# Fitting a minibinder to a streptavidin-like surface

The streptavidin-V2-like protein of Saccostrea cucullata posed a problem of mixed chemistry. Its site combined strands rich in glutamine and asparagine with aromatic and aliphatic side chains, so a binder had to cover nonpolar surface while satisfying nearby hydrogen-bonding groups. All structures and binding effects described here were predicted by computation, not measured.

Target sequence: MAFVLKKTTFVLDGLNFRSHLSDHDSKMCSSSCRSSHDEQCALAGVWRNQLQSEMKLSCKNGTLSGHYYSAVGNAEKEYDLIGRYVQVNTTEYIVGWSVAYKNEFRNARSVASWTGVYYAAHDNIKTHWILASYVDPDNYQKTFNTNQDQFQKVVDLPCTPDVVG

Starting minibinder, 83 residues: DADWVESKKARARPLDDDDDDDEYDAFVALWYDDDDDTYLAEVYVFDPDAPGQNFIDSATFEVDPEDLDDSFEFGGWYFELLD

Each candidate was made from the running best, initially this design, and compared with it.

## The binder's outer loops and first two strands

E66A left computed binding about the same. Neither the binder's loop residue Glu66 nor its alanine replacement held a steady target contact, suggesting that the charge contributed little. The substitution was not kept.

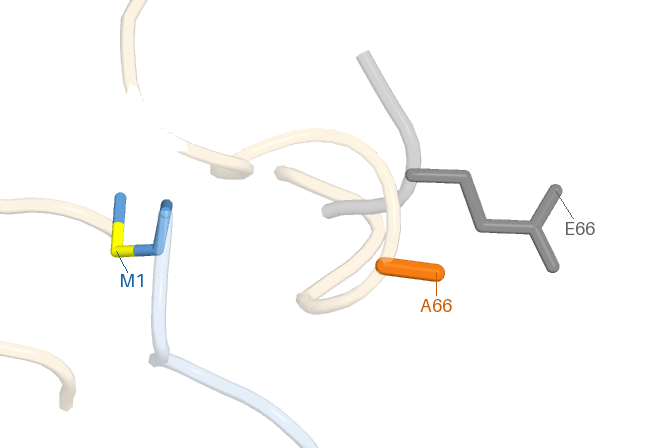
E66A near target Met1, with the old side chain gray, the new one orange and the target blue. Each close-up shows one of several predicted models, with close polar atoms joined by dashes; the text counts only contacts that most of the models share.

D3N, K8L and P51G together ranked level with the running best and were set aside. In a shifted pose, binder position 3 traded its salt bridge to target Lys126 for a hydrogen bond, and position 8 moved from target Phe3 to Phe10. Glycine at 51 lost the proline's packing against target Tyr79, Tyr101 and Ala108, a loss that new hydrogen bonds elsewhere may have offset.

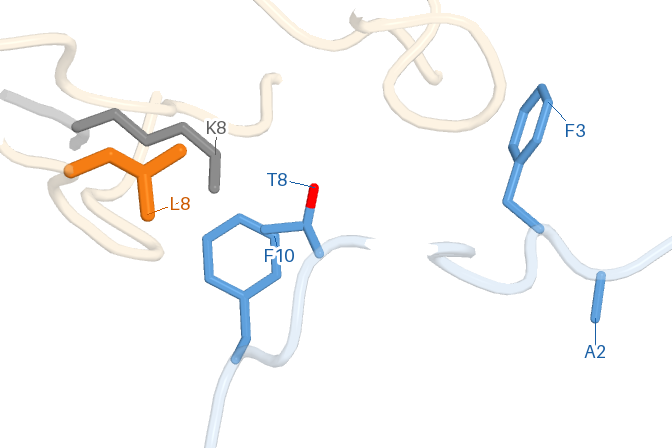
K8L with target Ala2, Phe3, Thr8 and Phe10.

A29N with D70E made little difference to predicted affinity, so the starting design stood. On the binder's second strand, asparagine lay against target Gln50 just as alanine had, while loop position 70 lost only a glancing contact with target Ala2.

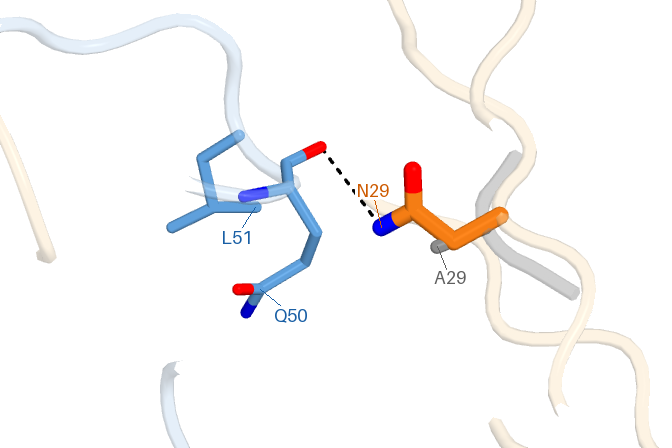
A29N beside target Gln50 and Leu51.

## The pocket loop and its supporting strands

D3M, Q53D and D83N were favored by the calculation and together gave the new running best. Binder Gln53 had hydrogen-bonded to target Tyr101 and rested on Trp114, Trp129 and Leu131. In the altered pose, Asp53 hydrogen-bonded to target Asn49, Ser53 and Tyr68 and packed against Leu51, Tyr68 and Trp129. These amide and hydroxyl donors plausibly suited a carboxylate, despite the like charge of target Asp149 nearby.

Binder position 3 exchanged its salt bridge for packing against target His122, binder Ala2 and Trp4 gained backbone hydrogen bonds, and position 83 stayed out of contact. No single substitution could be credited.

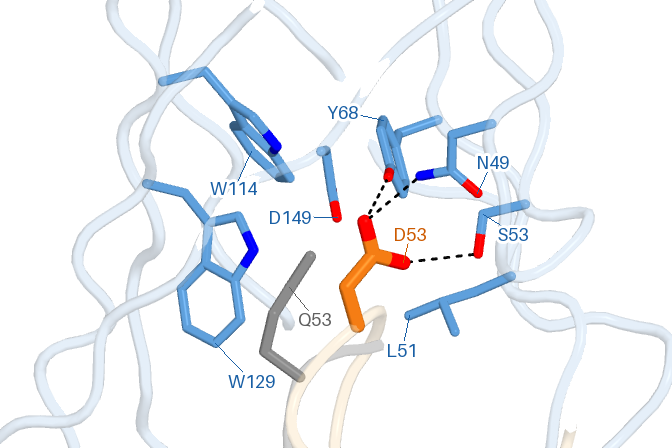
Q53D among target Asn49, Leu51, Ser53, Tyr68, Trp114, Trp129 and Asp149.

P48A ranked far worse and was dropped. The candidate could not be placed reliably on the target. Binder Pro48 had made no persistent contact in the running best, so lost contacts did not explain the result.

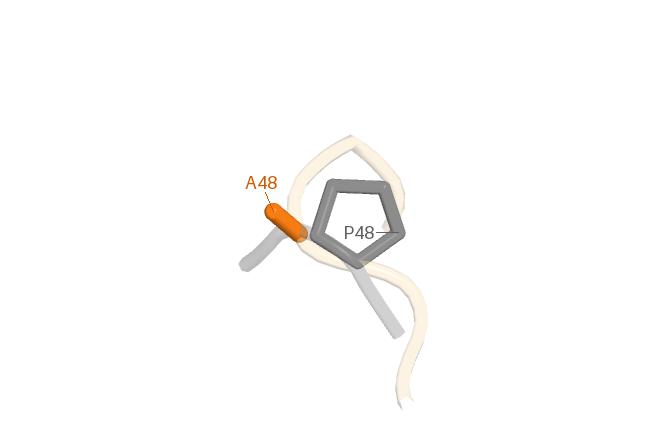
P48A, with the variant laid onto the earlier design's pose.

With Y39F, computed binding fell sharply, and the candidate was discarded. Tyr39, on the binder's third strand, had leaned on target Leu5, whereas the variant had no dependable pose. The hydroxyl apparently mattered, although that packing did not reveal why.

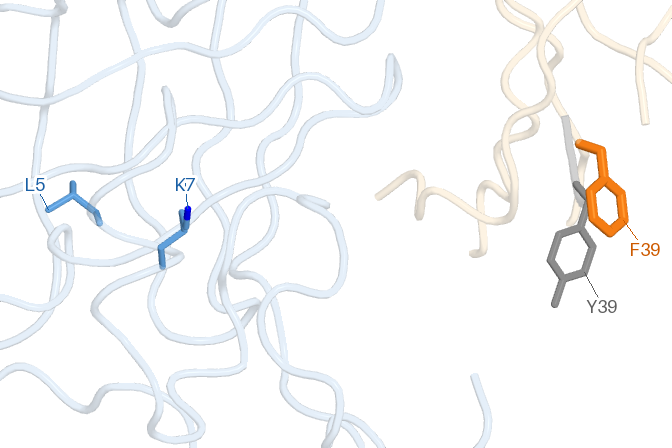
Y39F near target Leu5 and Lys7.

A29E with N54S was strongly disfavored and was not retained. Binder Ala29 had packed against target Gln50, and binder Asn54 against target Leu131 and Asn145, hydrogen-bonding to the latter. The new binding arrangement was uncertain. Either the added charge or the shortened loop side chain could have been responsible.

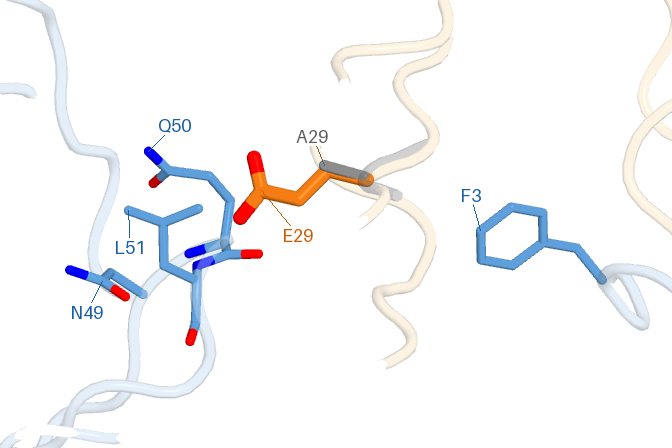
A29E laid onto the earlier pose, with target Phe3, Asn49, Gln50 and Leu51.

## Around target Leu51 and Gln52

F27Y was predicted to leave affinity essentially unchanged and was not adopted. On the binder's second strand, both rings met target Leu51, Gln52 and Val72, and the added hydroxyl found no target partner.

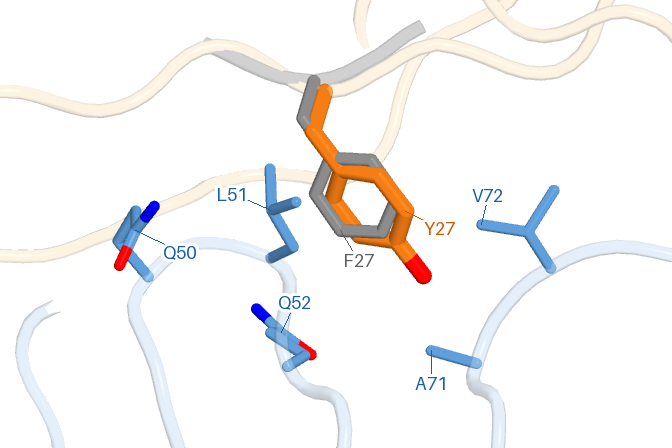
F27Y with target Gln50, Leu51, Gln52, Ala71 and Val72.

F27M was expected to enhance affinity greatly and became the running best. Methionine kept the packing against target Leu51 and Gln52 but gave up Val72, while binder Lys9 gained contact with target Gln52. A slender, flexible side chain probably fitted this patch better than either rigid ring.

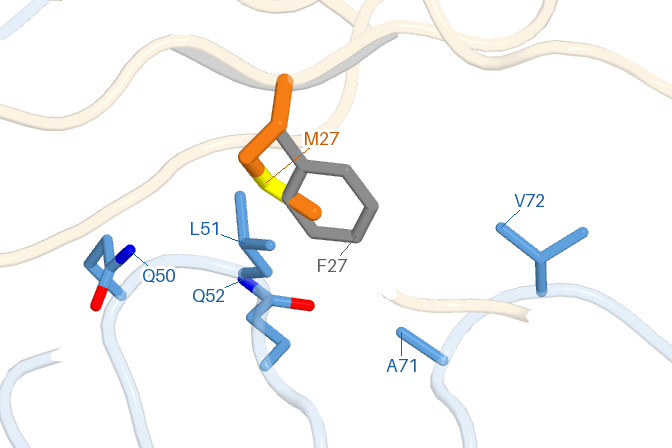
F27M with target Gln50, Leu51, Gln52, Ala71 and Val72.

The combination F55W, D67L and D70E ranked worse and was left behind. Binder Phe55 had lain against target Trp129 and Asn147, whereas tryptophan met Trp129 and Leu51. Binder positions 67 and 70 lost faint contacts with the target's N-terminus. The pose moved, and binder Glu6, Lys8 and Lys9 lost packing. The larger ring may have displaced the binder, but its effect was not isolated.

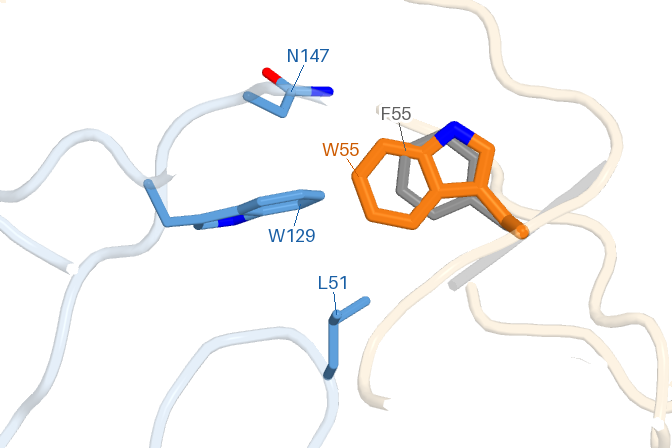
F55W with target Leu51, Trp129 and Asn147, the old binder superimposed on the new pose.

## The pocket and its rim

P48A with A50L was predicted to stabilize the complex, and both were carried forward. A backbone hydrogen bond to target Arg106 passed from binder position 50 to 48, leaving Leu50 only grazing that arginine, and binder Asp53 regained packing against target Trp129. P48A alone had been strongly disfavored, so its effect evidently depended on context, perhaps on A50L or the intervening F27M.

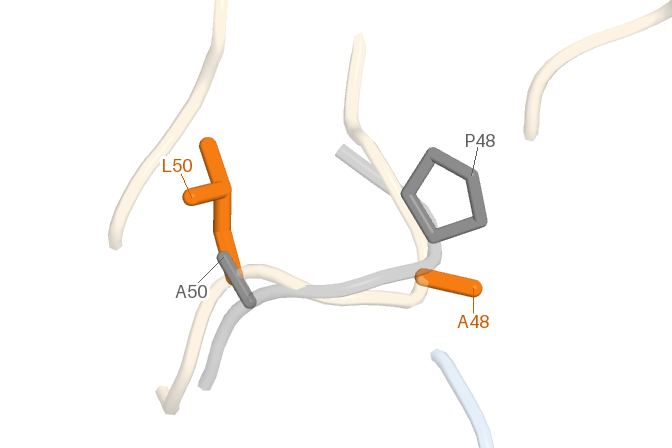
P48A and A50L, with the old binder laid onto the new pose.

N54G sent computed binding steeply down and was rejected. Glycine lost the asparagine's packing against target Leu131 and Asn145 and its hydrogen bond to Asn145. As the pose changed, binder Pro51 lost some packing and binder Asp53 lost its bond to target Asn49. The asparagine therefore seemed to help seat the surrounding loop.

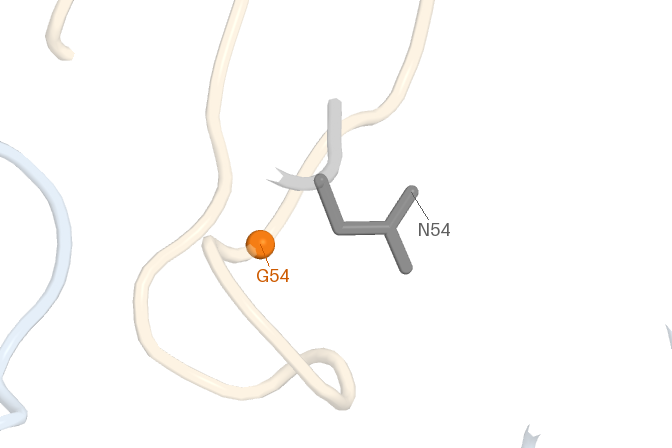
N54G, with the old binder laid onto the new pose.

P51D was expected to reduce affinity greatly and was not kept. Binder Pro51 had nestled against target Tyr101, Ala108 and Leu131. In a shifted pose, aspartate lost Leu131 but hydrogen-bonded to target Tyr79. Since glycine here had been tolerated in an earlier combination, the cost of desolvating a charge seemed a likelier cause than the loss of proline itself.

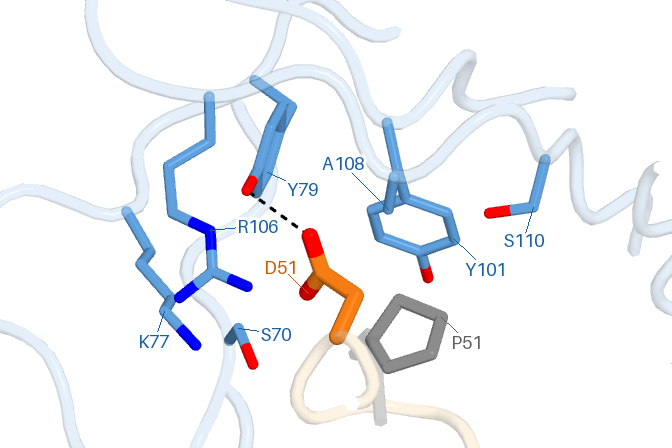
P51D near target Tyr79, Tyr101, Arg106 and Ala108.

D1E, D53G and L68Q were jointly disfavored, leaving the running best in place. The pose shifted, and glycine lacked the aspartate's hydrogen bonds to target Asn49, Ser53 and Tyr68. That loss may have mattered, but binder position 1 also lost a salt bridge to target Lys126, and position 68 its packing against target Phe3.

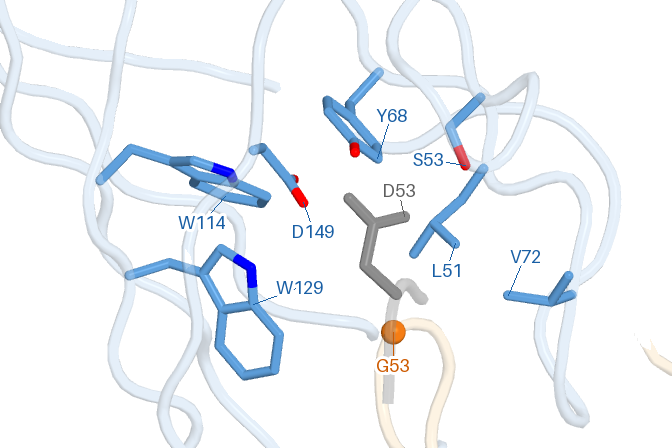
D53G among target Leu51, Ser53, Tyr68, Val72, Trp114, Trp129 and Asp149.

## The face of the binder's strands

M3L ranked about the same, and methionine stayed. Both side chains rested against target His122, suggesting that either nonpolar shape could serve there.

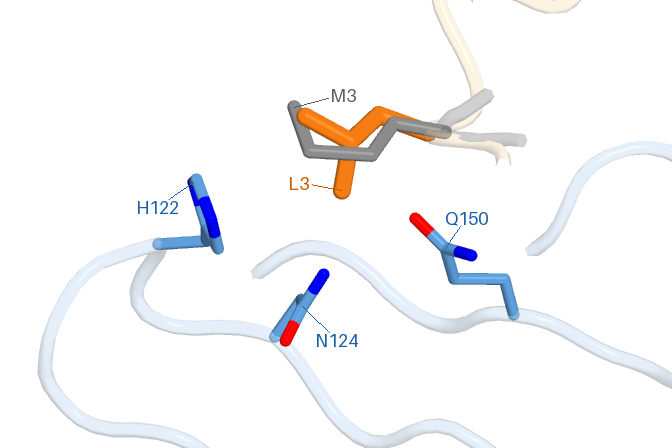
M3L beside target His122, Asn124 and Gln150.

K9Q with M27L was predicted to destabilize the complex and was set aside. Binder Gln9 hydrogen-bonded to target Gln52, where lysine had packed, and binder Leu27 still met target Leu51 and Gln52. The pose moved, however, and binder Phe46 and Pro51 lost some packing, although hydrogen bonds formed to target Asn147. Branched leucine may have fitted less easily than methionine, but K9Q could also have contributed.

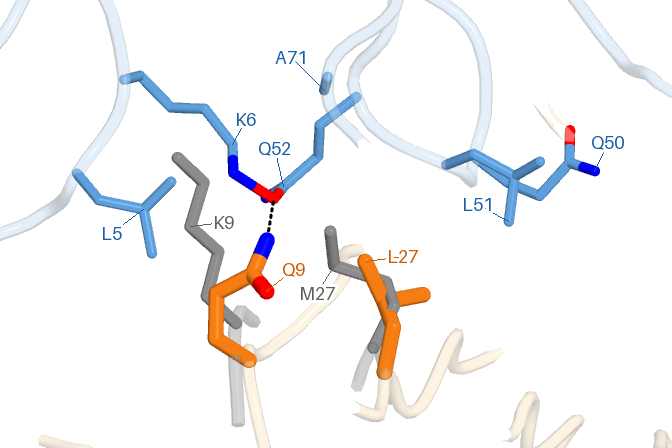
M27L and K9Q with target Gln50, Leu51, Gln52 and Ala71.

F46G with D69F ranked far worse and was discarded. On the binder's third strand, Phe46 had covered target Leu51 and Val72, which glycine could not do. Binder position 69 had no lasting contact before or after. The binder shifted, and its Trp4 lost contacts with target Gln150 and Gln152. Removal of the Phe46 ring was the more plausible cause, though it was not tested alone.

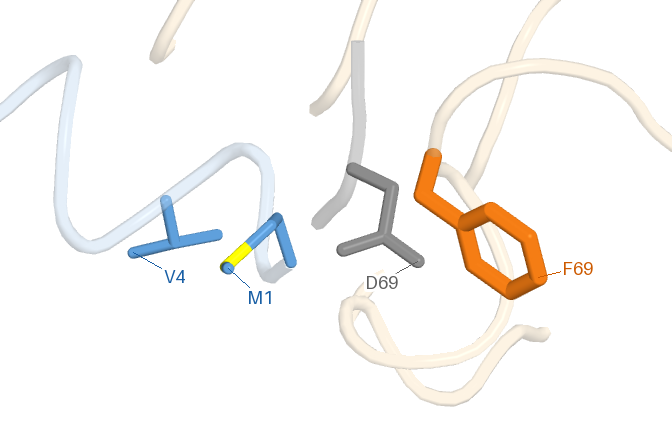
D69F near target Met1 and Val4.

## What this target wants from a binder

The best design overall carried D3M, F27M, P48A, A50L, Q53D and D83N. It ranked far better than the start, and its interface was predicted with confidence.

Final sequence: DAMWVESKKARARPLDDDDDDDEYDAMVALWYDDDDDTYLAEVYVFDADLPGDNFIDSATFEVDPEDLDDSFEFGGWYFELLN

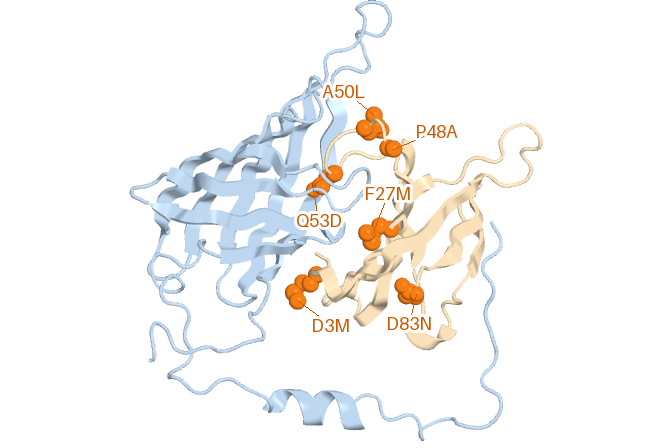
The final complex, with the target pale blue, the binder pale orange and side chains that differ from the start as orange spheres.

The predictions favored nonpolar cover around target Leu51, with flexible methionine at binder position 27 and, less certainly, an aromatic ring at 46. Binder Trp4, Trp31 and Tyr44 surrounded target Gln50, although they were never varied. Either methionine or leucine served at binder position 3.

In the binder's pocket loop, the calculations preferred uncharged proline at 51 and an asparagine at 54 that could hydrogen-bond to target Asn145. A short acceptor, aspartate, at binder position 53 and the pairing of Ala48 with Leu50 were also favored, though only as parts of combined substitutions.

The clearest substitutions to avoid, by these predictions, were P51D, N54G and Y39F, along with P48A outside its favorable context. Combinations that put glycine at binder position 46 or 53, glutamate at 29, leucine at 27 or tryptophan at 55 were also disfavored.